# Reading a nanobody interface with a PDZ domain of tight junction protein 1

The starting design is a 123-residue nanobody that rests all three of its binding loops (CDRs) on a PDZ domain of human tight junction protein 1.

Starting nanobody: QVQLVESGGGVVQPGRSLRLSCAASGFWFSLYKMGWYRQAPGKQRELVASISYSGGRTNYADSVKGRFTISRDNSKNTMYLQMNSLKPEDTAVYYCARRGVDEDDVGKTYYYWGQGTQVTVSS

Target domain: SMKLVKFRKGDSVGLRLAGGNDVGIFVAGVLEDSPAAKEGLEEGDQILRVNNVDFTNIIREEAVLFLLDLPKGEEVTILAQK

Here is the predicted structure of the unmutated complex.
Amino acid sequence: SMKLVKFRKGDSVGLRLAGGNDVGIFVAGVLEDSPAAKEGLEEGDQILRVNNVDFTNIIREEAVLFLLDLPKGEEVTILAQK
Amino acid sequence: QVQLVESGGGVVQPGRSLRLSCAASGFWFSLYKMGWYRQAPGKQRELVASISYSGGRTNYADSVKGRFTISRDNSKNTMYLQMNSLKPEDTAVYYCARRGVDEDDVGKTYYYWGQGTQVTVSS
């Protein structure tokens, strides 16, 4: 099933990632009580899209830096698949 | 491989303008925050301006605020620095930069640098 999650970035997005390249980007951890956790992102979810960026064929460096460099306060929309 | 190529530097009089360009290749440019740095002789390299992946958020060093404007065109894989009201203290080699990370831990980062373009502001 799919999830569409929307929240504002704090000091971080509150996610730890796994995967990259040919296998997709997956949530390896979610910071407890973070906006991402409250909106329902869970360990094991595959991230399909963040804002308008396709995460299904992205390398790990790209995914990590994209999330790290999002400005604080920016609205983050994540399409994920459980 | 990541390549960053700066252009547009030159010798100009105080008060004049220059526009720098950074042509990027070897990576998915539109996903990355980018920056301009500069290094004057005998000084450390310093951040001049940075711009978010979409161009929607910018930051500037205090010494250039109101005079310099960073921008990007993701369809052309190019970043720009419009430098107005140039002063002798803006004299430096200007570098285009992108960060990288070497692991899933965001604690360690490093930079990819271009070759630099010289800007000289003198009477």

Every structure and outcome here is computed, with no experimental confirmation. Numbering runs sequentially along each chain and follows no antibody scheme.

The binder covers a target helix and its neighbouring loops. CDR1 lies against target Val53, Ile58 and the helix, while CDR2 reaches target Phe66 and Pro71. In CDR3, Val101 sits on the helix, and Arg98 and Arg99 pair with target Glu61 and Asp69.

Each variant adds binder mutations to the incumbent, the best design so far, and is compared with it. Mutations carry forward only when a variant becomes the incumbent.

## p.Arg57Ile and p.Arg99His

Arg57 in CDR2 rests on target Pro71, and Arg99 forms a salt bridge with target Asp69. Will isoleucine and histidine let the binder engage the target more strongly?

No, less strongly, the prediction says. The variant has no reliable pose, so contacts cannot explain the decline.

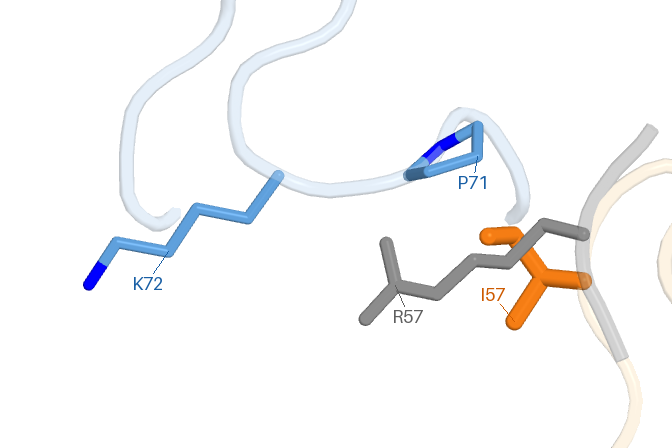
The p.Arg57Ile site with target Pro71 and Lys72, showing the old side chain in gray, the new in orange and target residues in blue. Here and below, any dashes link polar atoms that lie close in one sampled model; the text goes by what most predictions agree on, which may be fewer bonds.

## p.Tyr32Ile and p.Glu103Val

Tyr32 in CDR1 hydrogen-bonds to target Glu61 and lies against Glu62 and Leu65, while Glu103 in CDR3 has no steady partner. Do isoleucine and valine favour binding or disfavour it?

They are predicted to favour it, and this variant becomes the incumbent. Ile32 keeps the packing without the hydrogen bond, and Val103 meets target Arg60 and Glu61. Binder Tyr110 now bonds to Glu61, and binder Trp28 trades packing against target Glu62 for a backbone hydrogen bond. Removing a negative charge near an acidic helix may help, though neither mutation is isolated.

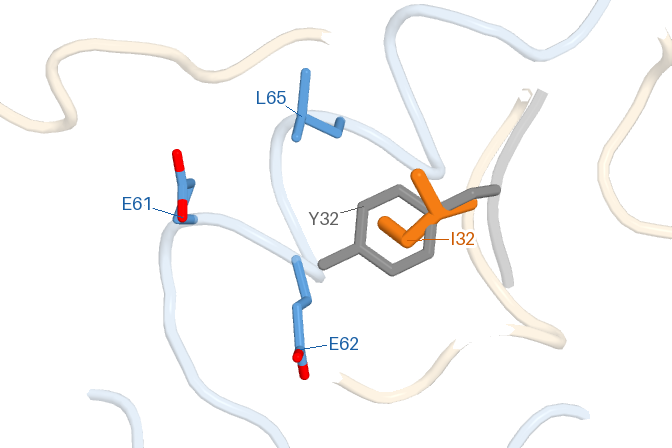
The p.Tyr32Ile site with target Glu61, Glu62 and Leu65.

## p.Tyr53Phe and p.Arg99Leu

Tyr53 in CDR2 leans on target Phe66, and Arg99 pairs with target Asp69. Does swapping in phenylalanine and leucine improve binding, or is it a liability?

It's a large predicted liability. A hydroxyl and a charge disappear together, but without a dependable pose the cause stays open.

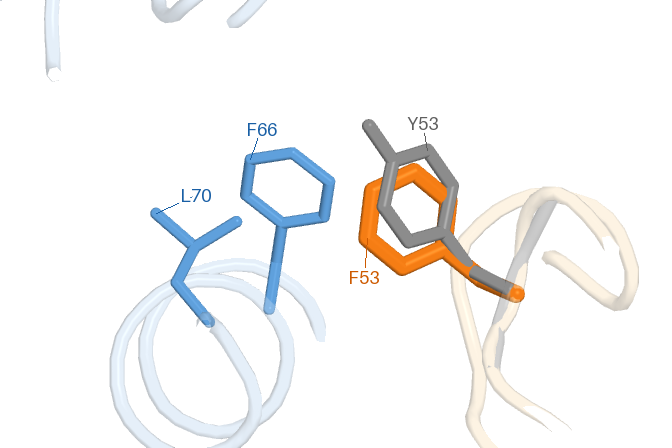
The p.Tyr53Phe mutation laid onto the earlier design's pose, with target Phe66 and Leu70.

## p.Arg99Ser and p.Val103Asp

Arg99 bridges to target Asp69, and Val103 touches target Arg60 and Glu61. Would you say serine and aspartate favour or disfavour binding?

In the model they do neither. Ser99 only grazes target Leu65, while Asp103 forms a salt bridge with Arg60. One bridge may offset the other, or the original may matter little.

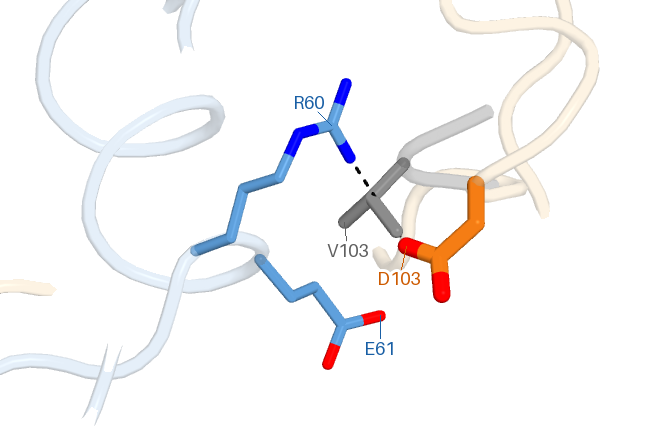
The p.Val103Asp site with target Arg60 and Glu61.

## p.Arg57Phe

Binder Arg57 lies against target Pro71. Will phenylalanine let the binder engage more strongly?

Yes, the modelled binding is stronger, giving a new incumbent. Phe57 keeps the proline contact, and binder Tyr53 gains one with target Leu70. An uncharged, hydrophobic side chain probably suits the nonpolar proline ring better.

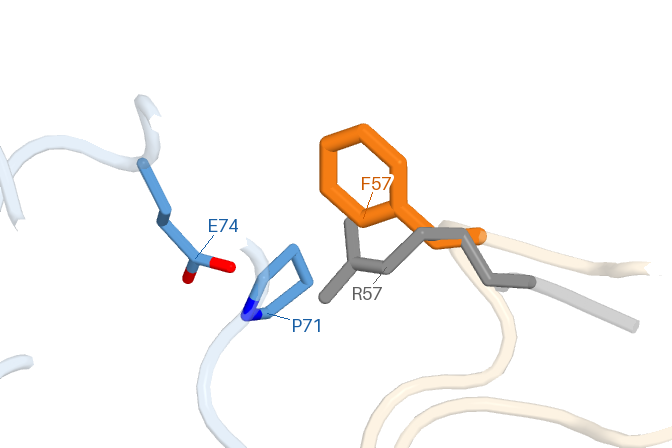
The p.Arg57Phe site with target Pro71 and Glu74.

## p.Ser52Ile and p.Tyr112Val

Ser52 in CDR2 brushes target Pro71, and Tyr112 in CDR3 just reaches target Glu61. Do isoleucine and valine favour binding or disfavour it?

Neither, it seems from the prediction. Ile52 settles against Pro71 and Val112 makes no lasting contact, so the effects may be small or may cancel.

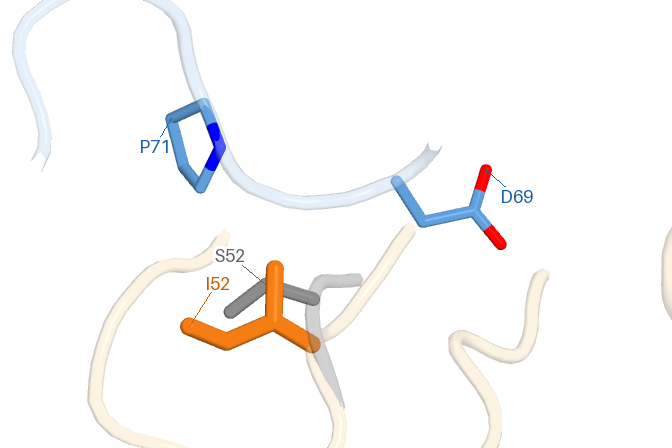
The p.Ser52Ile site with target Asp69 and Pro71.

## p.Lys33Tyr and p.Phe57Tyr

Lys33 in CDR1 rests against target Asp69, and Phe57 against target Pro71. Do two tyrosines improve binding, or are they a liability?

They're a large liability, as computed. Both keep their packing, and Tyr33 hydrogen-bonds to the Asp69 backbone and Tyr57 to target Glu74, yet binder Tyr53 loses target Leu70. The new bonds may not repay losing a positive charge beside an aspartate.

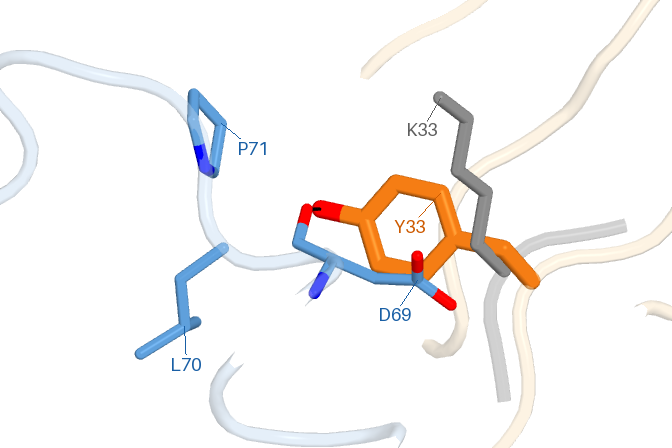
The p.Lys33Tyr site with target Asp69, Leu70 and Pro71.

## p.Leu31Ile and p.Val103Arg

Leu31 in CDR1 contacts target Val53 and Ile58, and Val103 contacts target Arg60 and Glu61. Would you expect isoleucine and arginine to favour or disfavour binding?

They greatly favour predicted binding, and the variant takes over as incumbent. Ile31 touches target Val53 and Phe66, binder Trp28 also reaches Val53, and Arg103 makes a backbone hydrogen bond with Arg60. A snugger hydrophobic patch and added positive charge are both plausible causes.

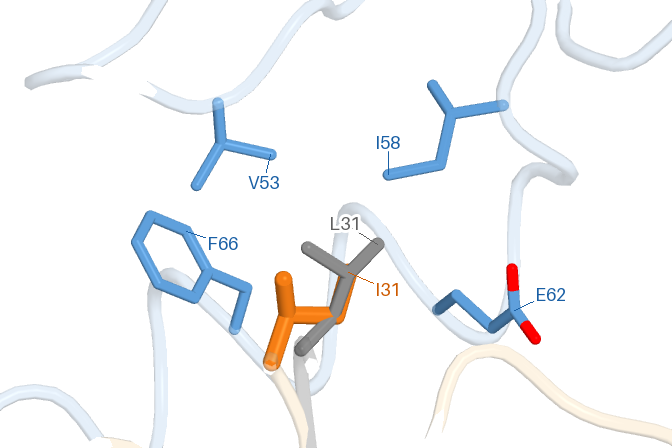
The p.Leu31Ile site with target Val53, Ile58, Glu62 and Phe66.

## p.Lys33Tyr

Binder Lys33 still lies against target Asp69. Will tyrosine here, on its own, let the binder engage more strongly?

No, it is predicted to engage less strongly. Tyr33 still touches Asp69, which suggests that lysine's charge or flexibility matters beyond mere contact.

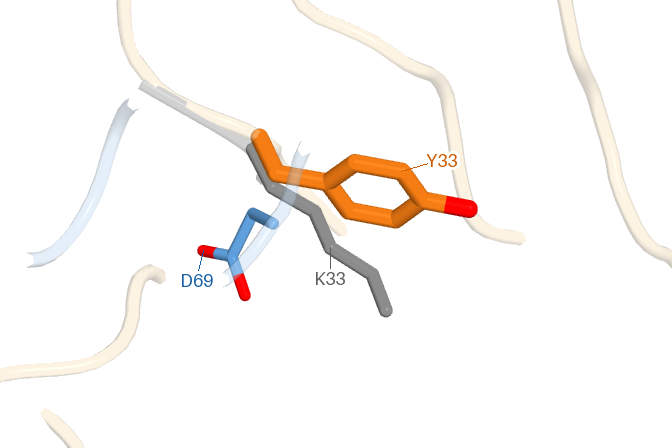
The p.Lys33Tyr site with target Asp69.

## p.Phe57Val and p.Tyr110Phe

Phe57 covers target Pro71, and Tyr110 in CDR3 hydrogen-bonds to target Glu61. Do valine and phenylalanine favour binding or disfavour it?

They favour it in the model, and both join the incumbent. Val57 keeps the proline contact, so a ring seems unnecessary there, while Phe110 only skims Glu61. These contacts do not explain the gain.

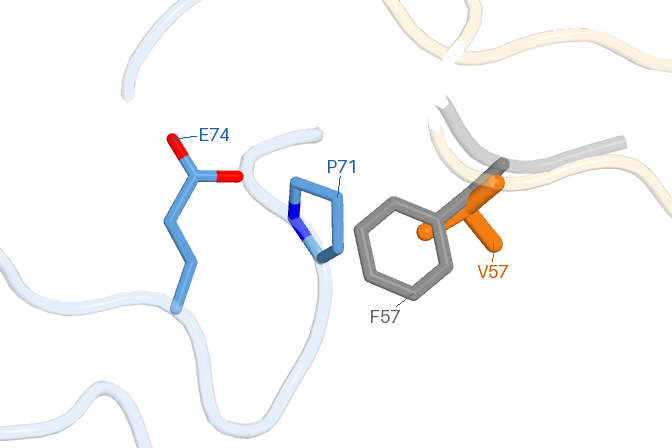
The p.Phe57Val site with target Pro71 and Glu74.

## p.Arg98Lys and p.Arg99Gly

Arg98 and Arg99 form salt bridges with target Glu61 and Asp69. Does a switch to lysine and glycine improve binding, or is it a liability?

It's a severe predicted liability. Both bridges vanish, although lysine keeps its charge, and binder Val101 loses its hold on Glu61. Binder Gly100 gains a backbone hydrogen bond to Asp69, hinting that the more flexible loop rearranges.

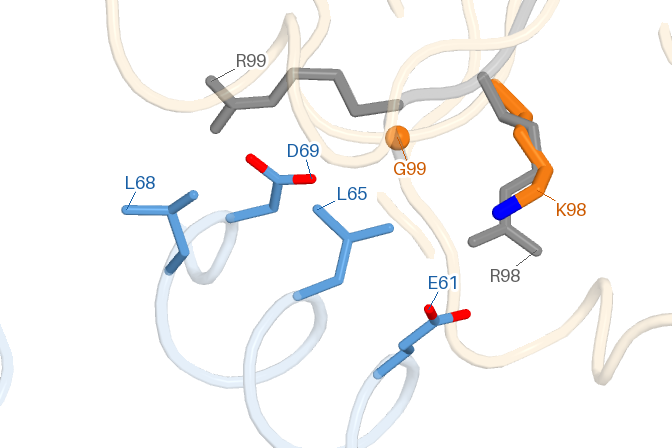
The p.Arg98Lys and p.Arg99Gly sites with target Glu61, Leu65, Leu68 and Asp69.

## p.Tyr53Leu and p.Val101Thr

Binder Tyr53 now contacts target Phe66, Leu70 and Glu74, hydrogen-bonding to the last. Val101 sits on target Glu61, Val64 and Leu65, with a backbone bond to Glu61. Would you say leucine and threonine favour or disfavour binding?

They strongly disfavour computed binding. Leu53 retains only Phe66, and Thr101 keeps the backbone bond but stops packing against Glu61. Shorter reach at one site and added polarity at the other could each be costly.

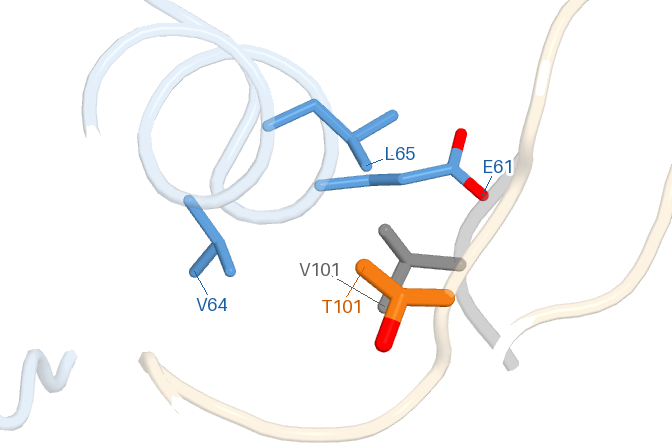
The p.Val101Thr site with target Glu61, Val64 and Leu65.

## p.Tyr53Ser and p.Arg103Ile

Tyr53 spans target Phe66, Leu70 and Glu74, while binder Arg103 has no steady partner in this incumbent. Will serine and isoleucine let the binder engage more strongly?

No, less strongly, by prediction. Ser53 scarcely reaches Phe66, and the packing of Ile103 against target Arg60 and Glu61 apparently cannot make up for the missing ring.

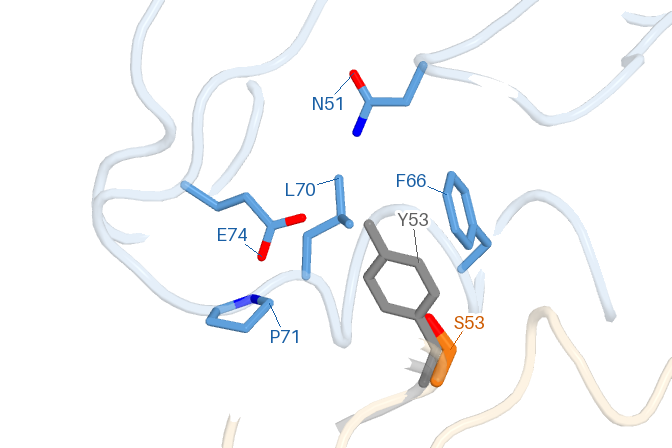
The p.Tyr53Ser site with target Asn51, Phe66, Leu70, Pro71 and Glu74.

## p.Ile31Trp and p.Val57Trp

Ile31 nestles against target Val53 and Phe66, and Val57 against target Pro71. Do two tryptophans favour binding or disfavour it?

They heavily disfavour it in the model. Trp31 leaves Phe66 and spreads over target Val53, Asp54, Asn57 and Ile58, while binder Trp28 loses its packing there. Trp57 keeps Pro71 and bonds to target Glu74 as binder Tyr53 loses that bond. The bulky rings seem to displace their neighbours.

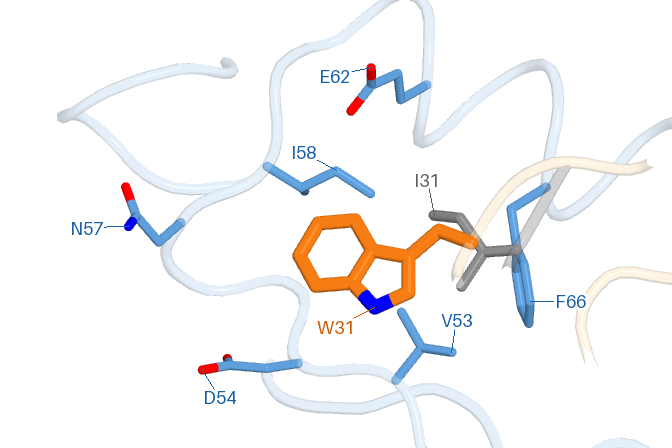
The p.Ile31Trp site with target Val53, Asp54, Asn57, Ile58, Glu62 and Phe66.

## p.Phe27Leu and p.Val101Met

Phe27 in CDR1 grazes target Glu62, and Val101 holds target Glu61, Val64 and Leu65. Do leucine and methionine improve binding, or are they a liability?

They're a major computed liability. Leu27 has no steady contact, Met101 keeps the packing but loses the backbone bond to Glu61, and binder Trp28 loses its bond to Glu62. Methionine may be too long to let the loop sit close.

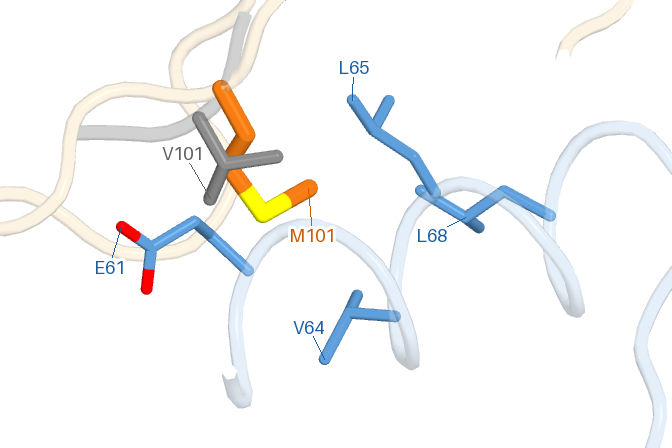
The p.Val101Met site with target Glu61, Val64, Leu65 and Leu68.

## p.Ile31Tyr and p.Arg99Thr

Ile31 touches target Val53 and Phe66, and Arg99 pairs with target Asp69. Would you expect tyrosine and threonine to favour or disfavour binding?

They sharply disfavour predicted binding. Tyr31 exchanges Phe66 for target Ile58 and a bond to the target's Asp54 backbone, while Thr99 trades the bridge for target Leu65. Binder Trp28 loses its packing and backbone bond, again suggesting crowding by a large ring.

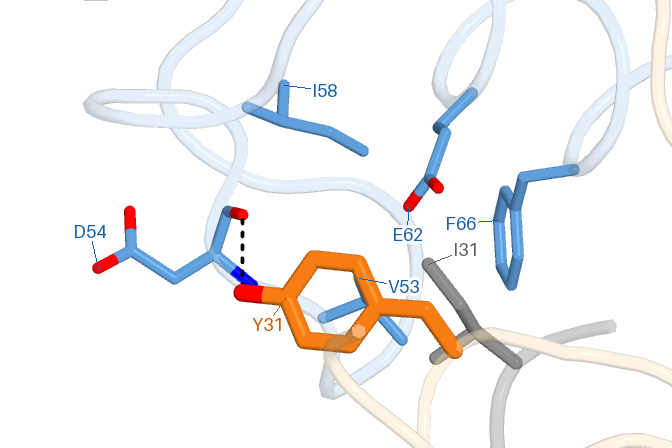
The p.Ile31Tyr site with target Val53, Asp54, Ile58, Glu62 and Phe66.

## p.Phe27Met and p.Arg99Asn

Phe27 lightly touches target Glu62, and Arg99 bridges to target Asp69. Will methionine and asparagine let the binder engage more strongly?

No, about as strongly, as modelled. Met27 stays marginal, and Asn99 merely brushes target Leu65. The bridge therefore looks dispensable, so earlier declines involving binder position 99 may owe more to the accompanying mutations or the particular replacement.

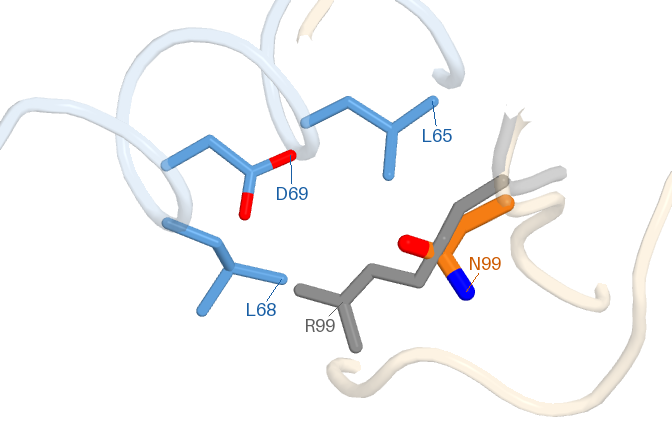
The p.Arg99Asn site with target Leu65, Leu68 and Asp69.

## p.Tyr53Phe and p.Tyr112Phe

Tyr53 hydrogen-bonds to target Glu74, and in this incumbent Tyr112 bonds to and rests against target Glu61. Does removing both hydroxyls favour binding or disfavour it?

It greatly disfavours computed binding. Phe53 keeps target Phe66 and Leu70 but loses Glu74, and Phe112 hardly meets Glu61. At least one of the hydrogen bonds probably matters.

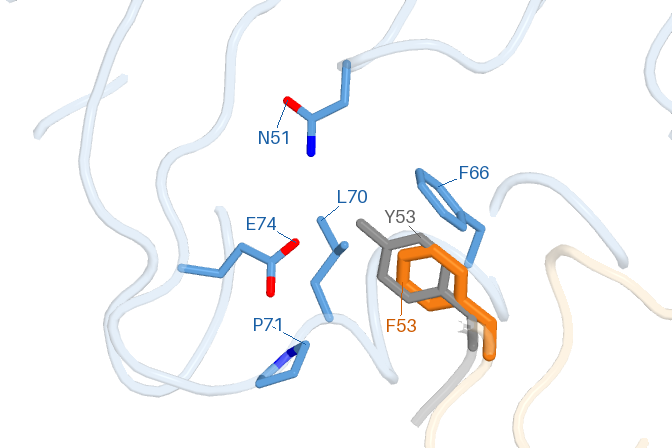
The p.Tyr53Phe site with target Asn51, Phe66, Leu70, Pro71 and Glu74.

## p.Lys33His and p.Tyr112Ile

Lys33 lies against target Asp69, and Tyr112 bonds to target Glu61. Do histidine and isoleucine improve binding, or are they a liability?

They're a predicted liability. His33 adds a bond to the Asp69 backbone, but Ile112 loses contact, and binder Tyr53 and Val101 lose their hydrogen bonds. Those losses may contribute, as may replacing lysine with a mostly neutral side chain.

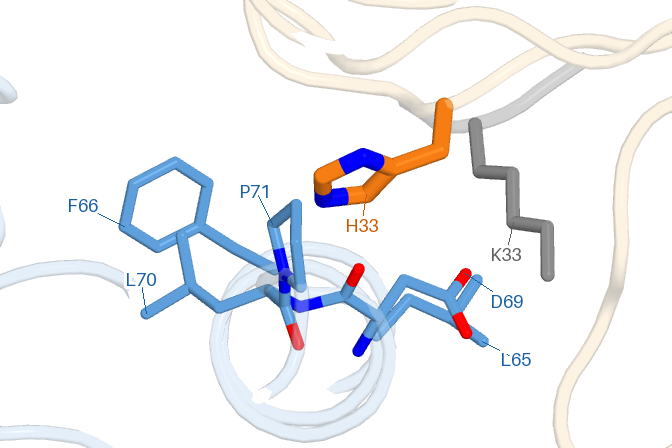
The p.Lys33His site with target Leu65, Phe66, Asp69, Leu70 and Pro71.

## What the predictions favour

The best design combines p.Leu31Ile, p.Tyr32Ile, p.Arg57Val, p.Glu103Arg and p.Tyr110Phe. Its predicted binding is far better than the starting design's, and its interface is modelled with confidence.

Final nanobody: QVQLVESGGGVVQPGRSLRLSCAASGFWFSIIKMGWYRQAPGKQRELVASISYSGGVTNYADSVKGRFTISRDNSKNTMYLQMNSLKPEDTAVYYCARRGVDRDDVGKTFYYWGQGTQVTVSS

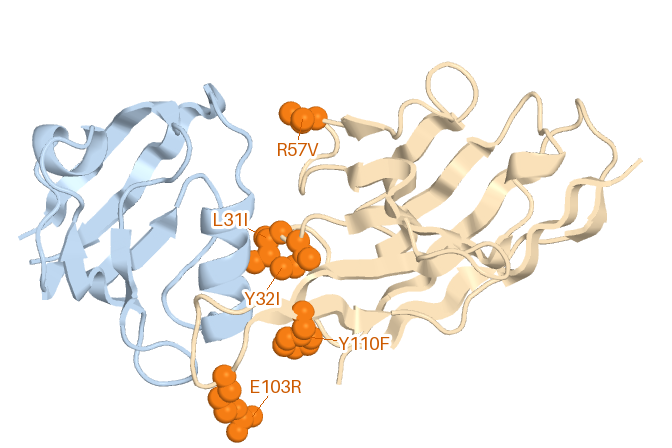
The whole final complex, with the target pale blue, the binder pale orange and side chains that differ from the start as orange spheres.

The predictions favour compact hydrophobic side chains on the binder: Ile31 on target Val53 and Phe66, Ile32 on target Glu62 and Leu65, Val57 on target Pro71, and Val101 on target Val64 and Leu65. Binder Trp28 appears to need room against target Val53 and Ile58, and tyrosine suits binder position 53, where it spans target Phe66, Leu70 and Glu74.

They also favour positive charges and hydrogen-bond donors facing the target's acids. Target Glu61 is held by binder Arg98, Tyr112 and a backbone bond with Val101. Beside target Asp69, binder Lys33 seems worth keeping, whereas Arg99 can sometimes be replaced.

Although most mutations come in pairs, the predictions argue against large rings at binder position 31, tyrosine at 33, longer or polar side chains at 101, and removing the hydroxyls at 53 and 112 together. They tend not to reward a new hydrogen bond that comes at the expense of a neighbour's contacts.